A binder for this site on a DUF4406 domain-containing protein from Flavobacterium had to suit two kinds of chemistry at once. Aromatic and aliphatic side chains, which favor being covered, lay next to charged and polar groups, which need partners when they give up water.

The target sequence: MKKKLYIAGKVTGLPQEDVSQKFAYAAKFFEQKGFAPVNPIQVVDNVNATWQEAMKKCIAALMECDAVFVLPDALQSKGAKLELKLARKMGIPAFESGWLLCKHFEK

The starting design, a 72-residue minibinder: MDLSFLSRRSRRLFRAAERRAARKARRRGRASGDDAELFLFDLYFKLRRADSEKNSREEDRIYRRFARAVRA

Folding the sequences together gives this model.
Amino acid sequence: MKKKLYIAGKVTGLPQEDVSQKFAYAAKFFEQKGFAPVNPIQVVDNVNATWQEAMKKCIAALMECDAVFVLPDALQSKGAKLELKLARKMGIPAFESGWLLCKHFEK
Amino acid sequence: MDLSFLSRRSRRLFRAAERRAARKARRRGRASGDDAELFLFDLYFKLRRADSEKNSREEDRIYRRFARAVRA
């Protein structure tokens, strides 16, 4: 079974093309490594969603994941920080390094 | 890979990092090359964050940490 990886990162305050490419690139990288990435941009799939609507969908998706990959800009985002706090409380490990994440699942 | 989302300076740093990783892979074997791919992946996103913050000193610091990690 492929491990599901939630990708946490900054969305608001950045150009849409930048955001879309950033998440897609990270997702593709982990897919090629044999994971099942969860891309929040695709989960929300609505450019007009309110912050609350988006967060509800993202939190629901996060609860089904085996781990979180933390993009460096996630710590500058209220939404991503909330997701990381929830992951910690739910026992979902979070990794700020792709190397550490891959090592965690190698065994 | 598409480096167009990196600043010109970060692109230059990333290409230098690619060359350093390739040299280590030739010297130390494939297992070291696989680790370098993961380090390059992490480097890409760290540079991208530093670019968005317009922090060139952080870009240099990020590259130096990468070089140290790949050296091991």
């Amino acid at each position: 079974m492929k491990k599901k990886l939630y990708i946490a990162g900054k969305v608001t305050g950045l150009p849409q093309e930048d955001v879309s490419q950033k998440f897609a690139y990270a997702a593709k990288f982990f897919e090629q490594k044999g994971f099942a990435p969860v891309n929040p941009i695709q989960v929300v799939d609505n450019v007009n969603a309110t912050w609350q609507e988006a967060m509800k969908k993202c939190i629901a998706a996060l609860m089904e994941c085996d781990a979180v990959f933390v993009l460096p800009d996630a710590l500058q985002s209220k939404g991503a920080k909330l997701e990381l706090k929830l992951a910690r409380k739910m026992g979902i490990p979070a990794f700020e390094s792709g190397w550490l994440l891959c090592k965690h699942f190698e065994k | 890979m598409d480096l167009s989302f990196l600043s010109r300076r970060s692109r230059r740093l990333f290409r230098a990092a690619e060359r350093r990783a390739a040299r280590k892979a030739r010297r130390r074997g494939r297992a070291s090359g696989d680790d370098a791919e993961l380090f390059l992946f992490d480097l890409y996103f760290k540079l991208r964050r530093a670019d968005s913050e317009k922090n060139s000193r952080e870009e240099d610091r990020i590259y130096r940490r990468f070089a140290r990690a790949v050296r091991a």

The binder's second helix made most of the starting contacts. It ran from the target's W99 and K33, across a hydrophobic patch formed by Y25, A26, F29, F30, F69 and L71, to P72, D73 and Q76. The binder's N-terminal loop reached the target's polar E17, D18 and Q21. All structures and binding outcomes here were computed, not measured. Every mutation was in the binder, and each mutant was built on the running best and compared with it.

## Mutant 1

With F41→A + D42→F + F45→V, computed binding went down sharply. The model could not place this mutant reliably, so only the old contacts offered clues. The binder's F41 and F45 had covered the target's hydrophobic patch, while D42 had hydrogen bonded to the target's S97 and G98 backbone. Shrinking both rings and removing the carboxylate probably stripped the middle of the interface.

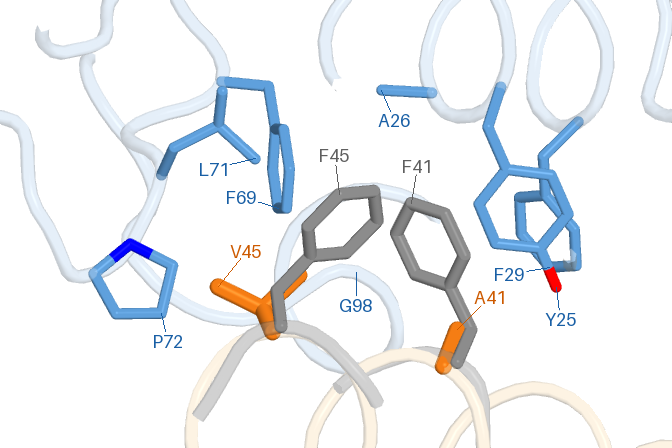
F45→V and F41→A laid onto the earlier pose near the target's Y25, F29 and F69, with old side chains gray, new ones orange and target residues blue. Throughout, dashed lines are the polar contacts of just the one model drawn; the text goes by what most predictions agree on, which may be fewer bonds.

## Mutant 2

F39→H + R49→Y made computed binding go up. H39 stayed against the target's W99 and added a hydrogen bond to it. Y49 kept the arginine's contacts with the target's P72 and D73 and also hydrogen bonded to Q76, while the binder's E53 lost its bond there. Tyrosine plausibly suited this edge by offering a ring to the proline and a hydroxyl to the amide, although either mutation could have supplied the gain. The pair was carried forward.

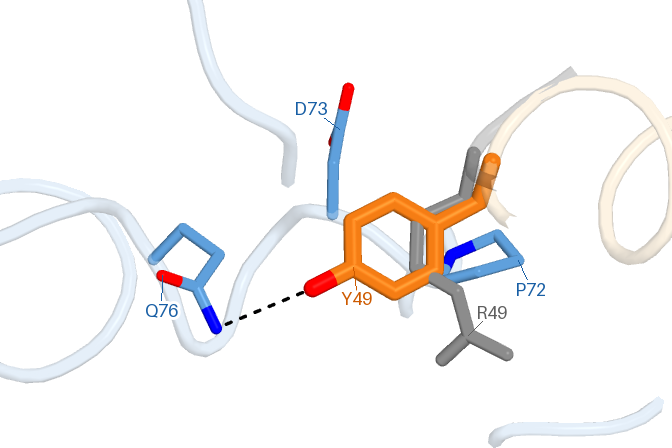
R49→Y beside the target's P72, D73 and Q76.

## Mutant 3

Computed binding went down steeply for F5→L + R48→G + Y49→D. R48 had formed a salt bridge with the target's D18, hydrogen bonded to its backbone and to Q21, and lain against K22. Glycine replaced none of this and may also have loosened the helix. D49 still bonded to the target's Q76 but lost D73, and L5 no longer reached E17.

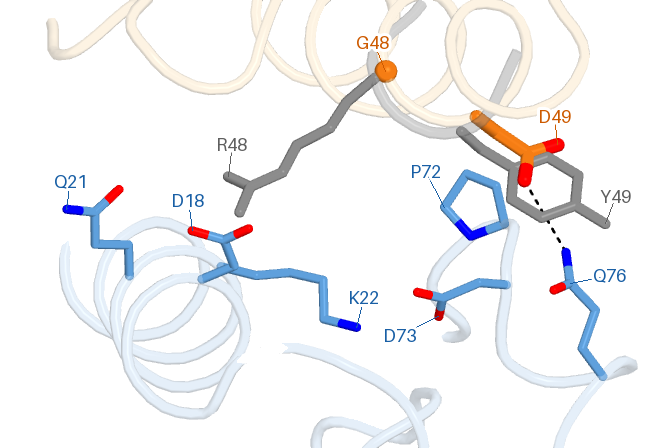
Y49→D and R48→G with the target's D18, Q21, P72 and Q76.

## Mutant 4

F5→Q + R48→D also sent computed binding down. Q5 gained hydrogen bonds to the target's D18 and Q21, but D48 found no lasting partner. Putting an acid near the target's acidic D18, in place of a well-connected arginine, likely cost more than the glutamine could return.

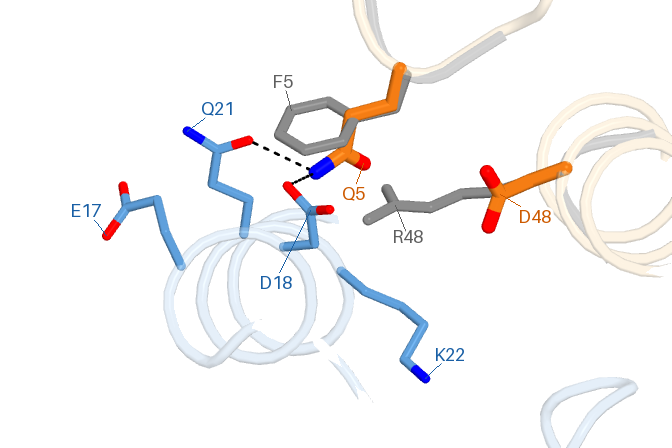
F5→Q and R48→D near the target's E17, D18, Q21 and K22.

## Mutant 5

For F5→Y + L38→A + E53→Q, computed binding went up. Q53 hydrogen bonded to the target's Q76, which E53 had stopped doing, and Y5 rested against D18 and Q21. A38 kept the target's W99 but gave up the leucine's contacts with F29 and C102, so a large side chain seemed unnecessary there. The new bond was a possible source of the gain, though no mutation was isolated. All three joined the running best.

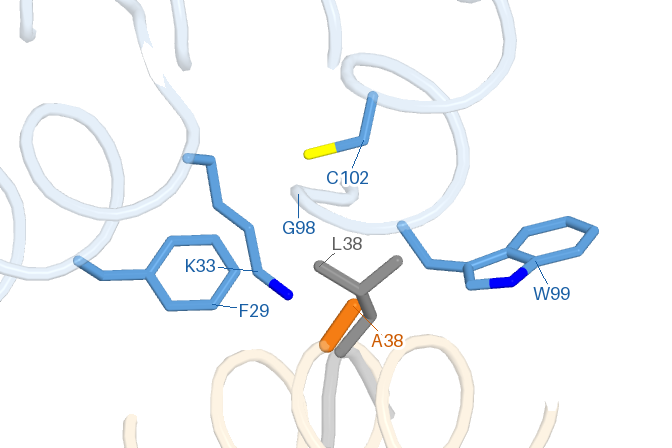
L38→A near the target's F29, W99 and C102.

## Mutant 6

Y5→F + F45→L + R48→G brought computed binding down. Glycine again erased the bonds from position 48 to the target's D18 and Q21, and F5 touched only Q21. L45 remained on the hydrophobic patch, trading the target's K22 and A26 for F69. Elsewhere, the binder's Y44 gained a bond to the target's Q21, and Q53 lost its bond to Q76. Removing the arginine was the likeliest cost.

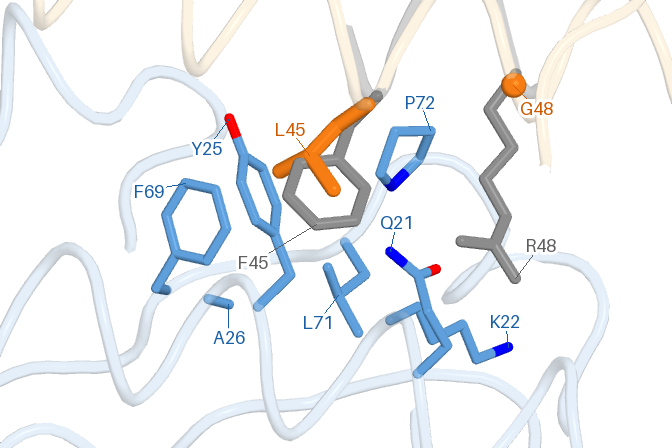
F45→L and R48→G among the target's Q21, Y25, F69 and L71.

## Mutant 7

Computed binding went down with Y5→R + H39→R + F45→L. R5 formed salt bridges with the target's E17 and D18, R39 stayed against W99, and L45 sat as it had in mutant 6. The only loss elsewhere was the bond from the binder's Q53 to the target's Q76. These contacts did not clearly explain the drop, although salt bridges on an exposed loop often return little because water competes for both charges.

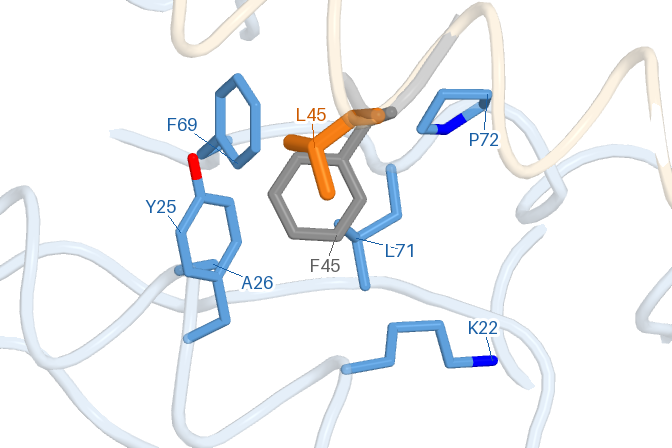
F45→L with the target's Y25, F69, L71 and P72.

## Mutant 8

With M1→P + F45→L + R65→E, computed binding went up. P1 lay against the target's Y25, as methionine had, and position 65 stayed clear of the target. L45 again met the target's Y25, F69, L71 and P72. The binder's A38 picked up the target's F29 and Y44 bonded to Q21, while R48 left K22.

The same leucine had appeared in two mutants that fell, so it was evidently tolerated, but the gain could not be assigned to it. This mutant became the running best.

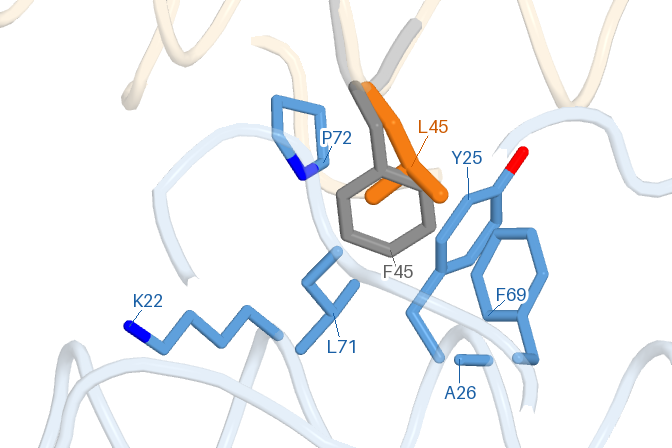
F45→L near the target's K22, Y25, F69 and P72.

## Mutant 9

After Y49→P + Q53→E, computed binding went down. Neither new residue held on to the target, so Y49's contacts with P72 and D73 vanished along with both residues' bonds to Q76. Proline lacks a backbone amide hydrogen and may also have distorted the helix. Renewed contacts from the binder's D35 and R48 did not make up the difference.

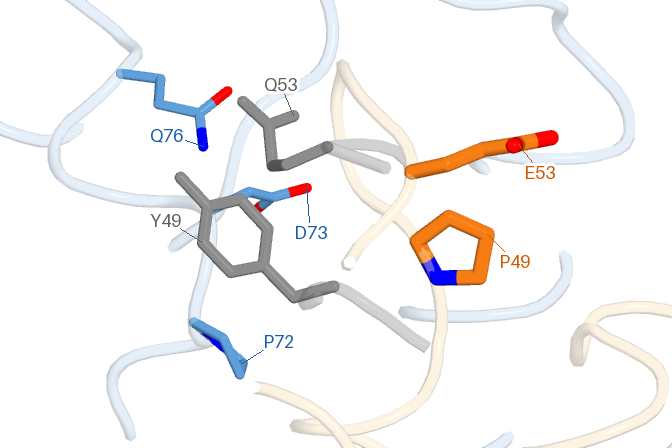
Y49→P and Q53→E near the target's P72, D73 and Q76.

## Mutant 10

E37→F + F41→V + Y49→V drove computed binding far down. F41 had reached the target's Y25, A26, F29, F30, F69 and G98, whereas valine met only Y25 and F29, probably leaving the patch underfilled. F37 exchanged a salt bridge with the target's K33 for contact with F29. V49 kept the target's P72 and D73 but had no polar group for Q76.

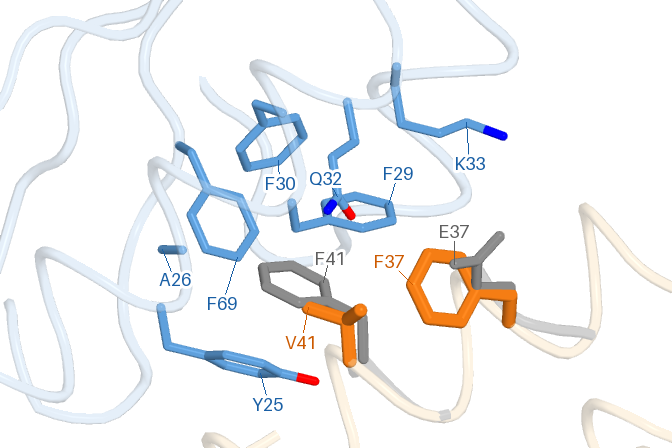
F41→V and E37→F with the target's Y25, F29, F30 and K33.

## Mutant 11

Computed binding went down heavily for Y5→H + D42→F + Y49→F, and no dependable bound arrangement emerged. D42 had been hydrogen bonding to the target's S97 and the backbone of G98 and W99, which a bulky phenyl ring could not do. Since the binder's F41 was intact this time, suspicion fell on position 42. However, the tyrosines that had bonded to the target's D18 and Q76 were also gone.

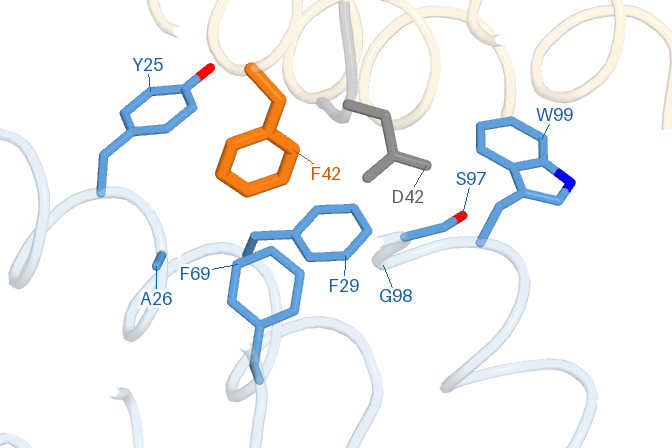
D42→F beside the target's S97, G98 and W99.

## Mutant 12

With H39→M + F41→S + D42→E, computed binding again went far down, and the binder's position was uncertain. H39 had rested on the target's W99. Serine offered a small polar group where F41 had covered the hydrophobic patch. Glutamate kept the charge of D42, but its extra length may have spoiled the fit to the target's S97 loop. The serine alone might have explained the fall.

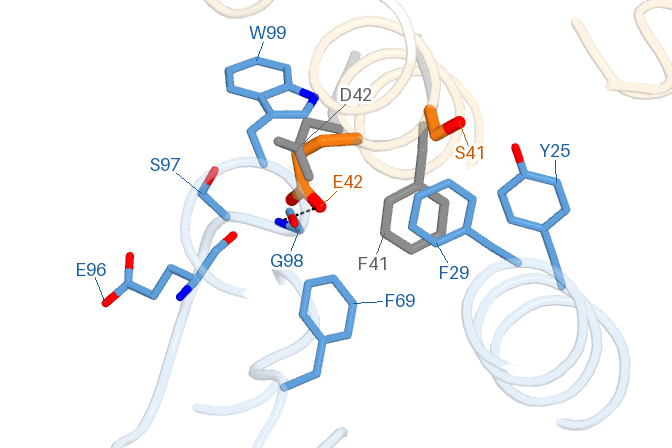
F41→S and D42→E near the target's F29, F69, S97 and G98.

## Mutant 13

Y5→L + A38→F + F41→L took computed binding down. F38 spread across the target's F29, F30, K33, G98, W99 and C102, but L41 lost A26, F69 and G98, and L5 only grazed Q21. The binder's D42, Y44 and R48 also gave up hydrogen bonds. Extra bulk at position 38 apparently could not offset these losses and may have shifted the helix.

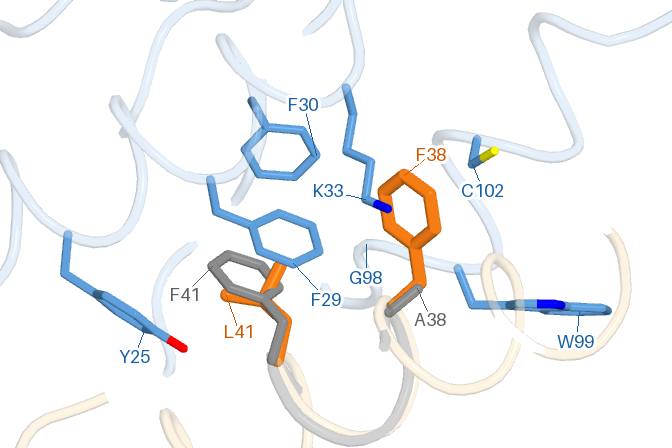
F41→L and A38→F with the target's F29, F30, W99 and C102.

## Mutant 14

For E37→H + L40→A + L45→K, computed binding went down by a wide margin, and the model settled on no trustworthy complex. L40 had only brushed the target's Y25, while E37 had paired with K33. The likeliest problem was lysine at position 45, which would bring a charge among the target's nonpolar F69, L71 and P72.

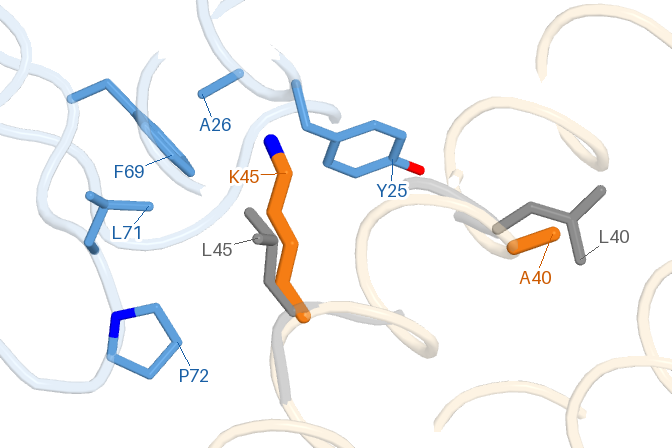
L45→K and L40→A laid onto the earlier pose near the target's Y25, F69 and L71.

## Mutant 15

H39→M + Y44→D + R48→I pushed computed binding sharply down. M39 stayed on the target's W99. D44 hydrogen bonded to the target's Y25 but lost the tyrosine's bond to Q21, and I48 could not replace the arginine's bonds to Q21 and the D18 backbone. The binder's P1, Y5 and A38 lost contacts too, suggesting that the loosening spread beyond this polar corner.

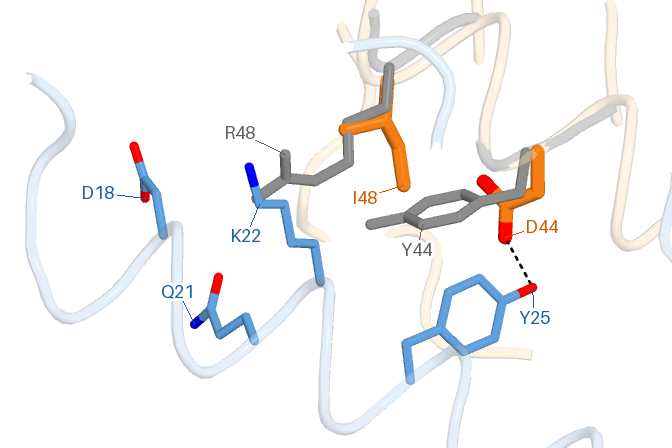
Y44→D and R48→I with the target's D18, Q21 and Y25.

## Mutant 16

Computed binding went down with D35→Q + F41→M + K46→A. M41 retained much of the hydrophobic patch but missed the target's A26 and G98, and a flexible chain probably filled the space less well than a flat ring. Q35 lost the aspartate's salt bridge with the target's K103 and only skimmed W99. Position 46 was marginal to the interface before and after.

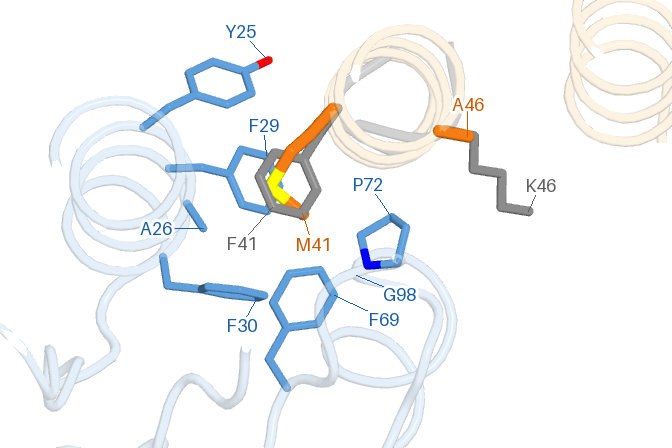
F41→M and K46→A near the target's F29, F30, F69 and P72.

## Mutant 17

E37→D + F41→R + D42→I sent computed binding steeply down and left the mutant without a credible placement. Arginine would bring a charge into the target's aromatic patch, and isoleucine would deny the S97 loop its hydrogen-bond partner. The shorter D37 might also have struggled to reach the target's K33.

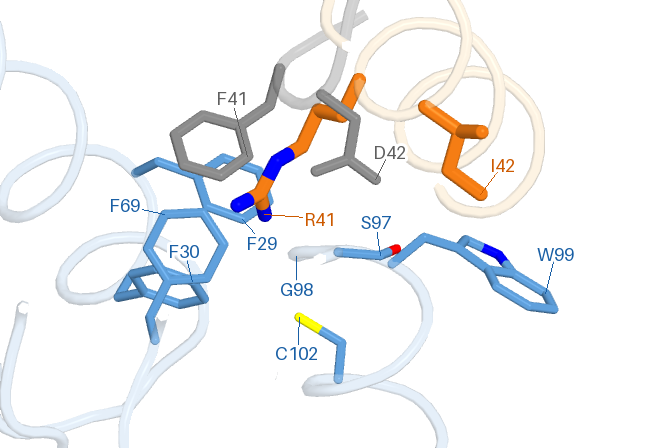
F41→R and D42→I laid onto the earlier pose near the target's F29, F69, S97 and G98.

## Mutant 18

With R8→P + K46→R, computed binding stayed about level. Position 8 lay away from the target in both forms. R46 hydrogen bonded to the backbone of the target's E96, where lysine had only grazed P72, and the binder's D35 gained a bond to the target's W99. These peripheral bonds brought no evident net benefit, and the mutations were not kept.

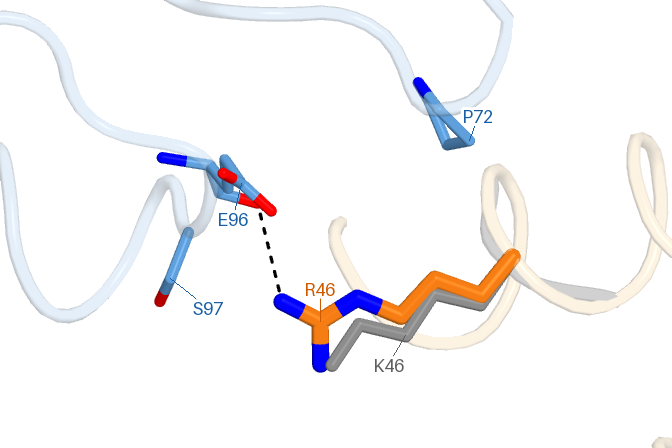
K46→R with the target's P72, E96 and S97.

## The final design and the site's preferences

Mutant 8 was the overall best, with a confidently modelled interface and computed binding far above the start. It carried M1→P + F5→Y + L38→A + F39→H + F45→L + R49→Y + E53→Q + R65→E.

The final sequence: PDLSYLSRRSRRLFRAAERRAARKARRRGRASGDDAEAHLFDLYLKLRYADSQKNSREEDRIYREFARAVRA

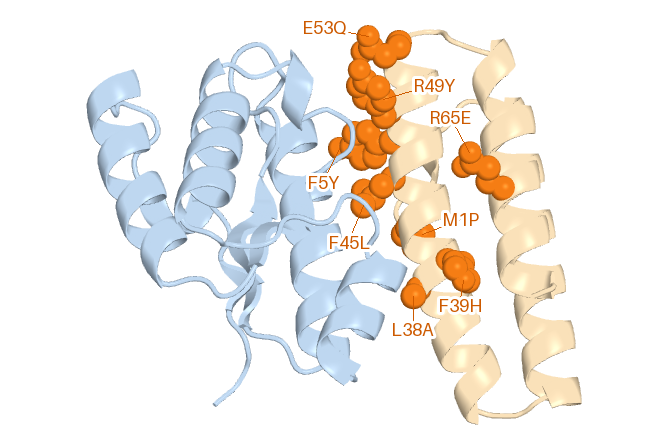
The final complex, with the target pale blue, the binder pale orange and the side chains that differ from the start as orange spheres.

Because mutations always came in groups, the preferences at single positions remained inferences. At the center, the predictions favored phenylalanine at binder position 41 and a sizeable hydrophobic residue, leucine or phenylalanine, at 45 to cover the target's patch around Y25, F29 and F69. On either side they favored aspartate at 42 for the target's S97 and adjoining backbone, and arginine at 48 for D18 and Q21. Every mutant that replaced F41, D42 or R48 lost computed binding.

Toward the edges, the predictions favored binder tyrosines at 5 and 44 beside the target's Q21, and tyrosine at 49 with glutamine at 53 for Q76. Acids at 35 and 37 suited the target's K103 and K33, while alanine at 38 and histidine at 39 sufficed against W99. The changes to avoid, by these predictions, were small or charged residues on the hydrophobic patch, nonpolar replacements at 42 or 48, an acid at 48, proline at 49, and extra edge contacts bought at the expense of the center.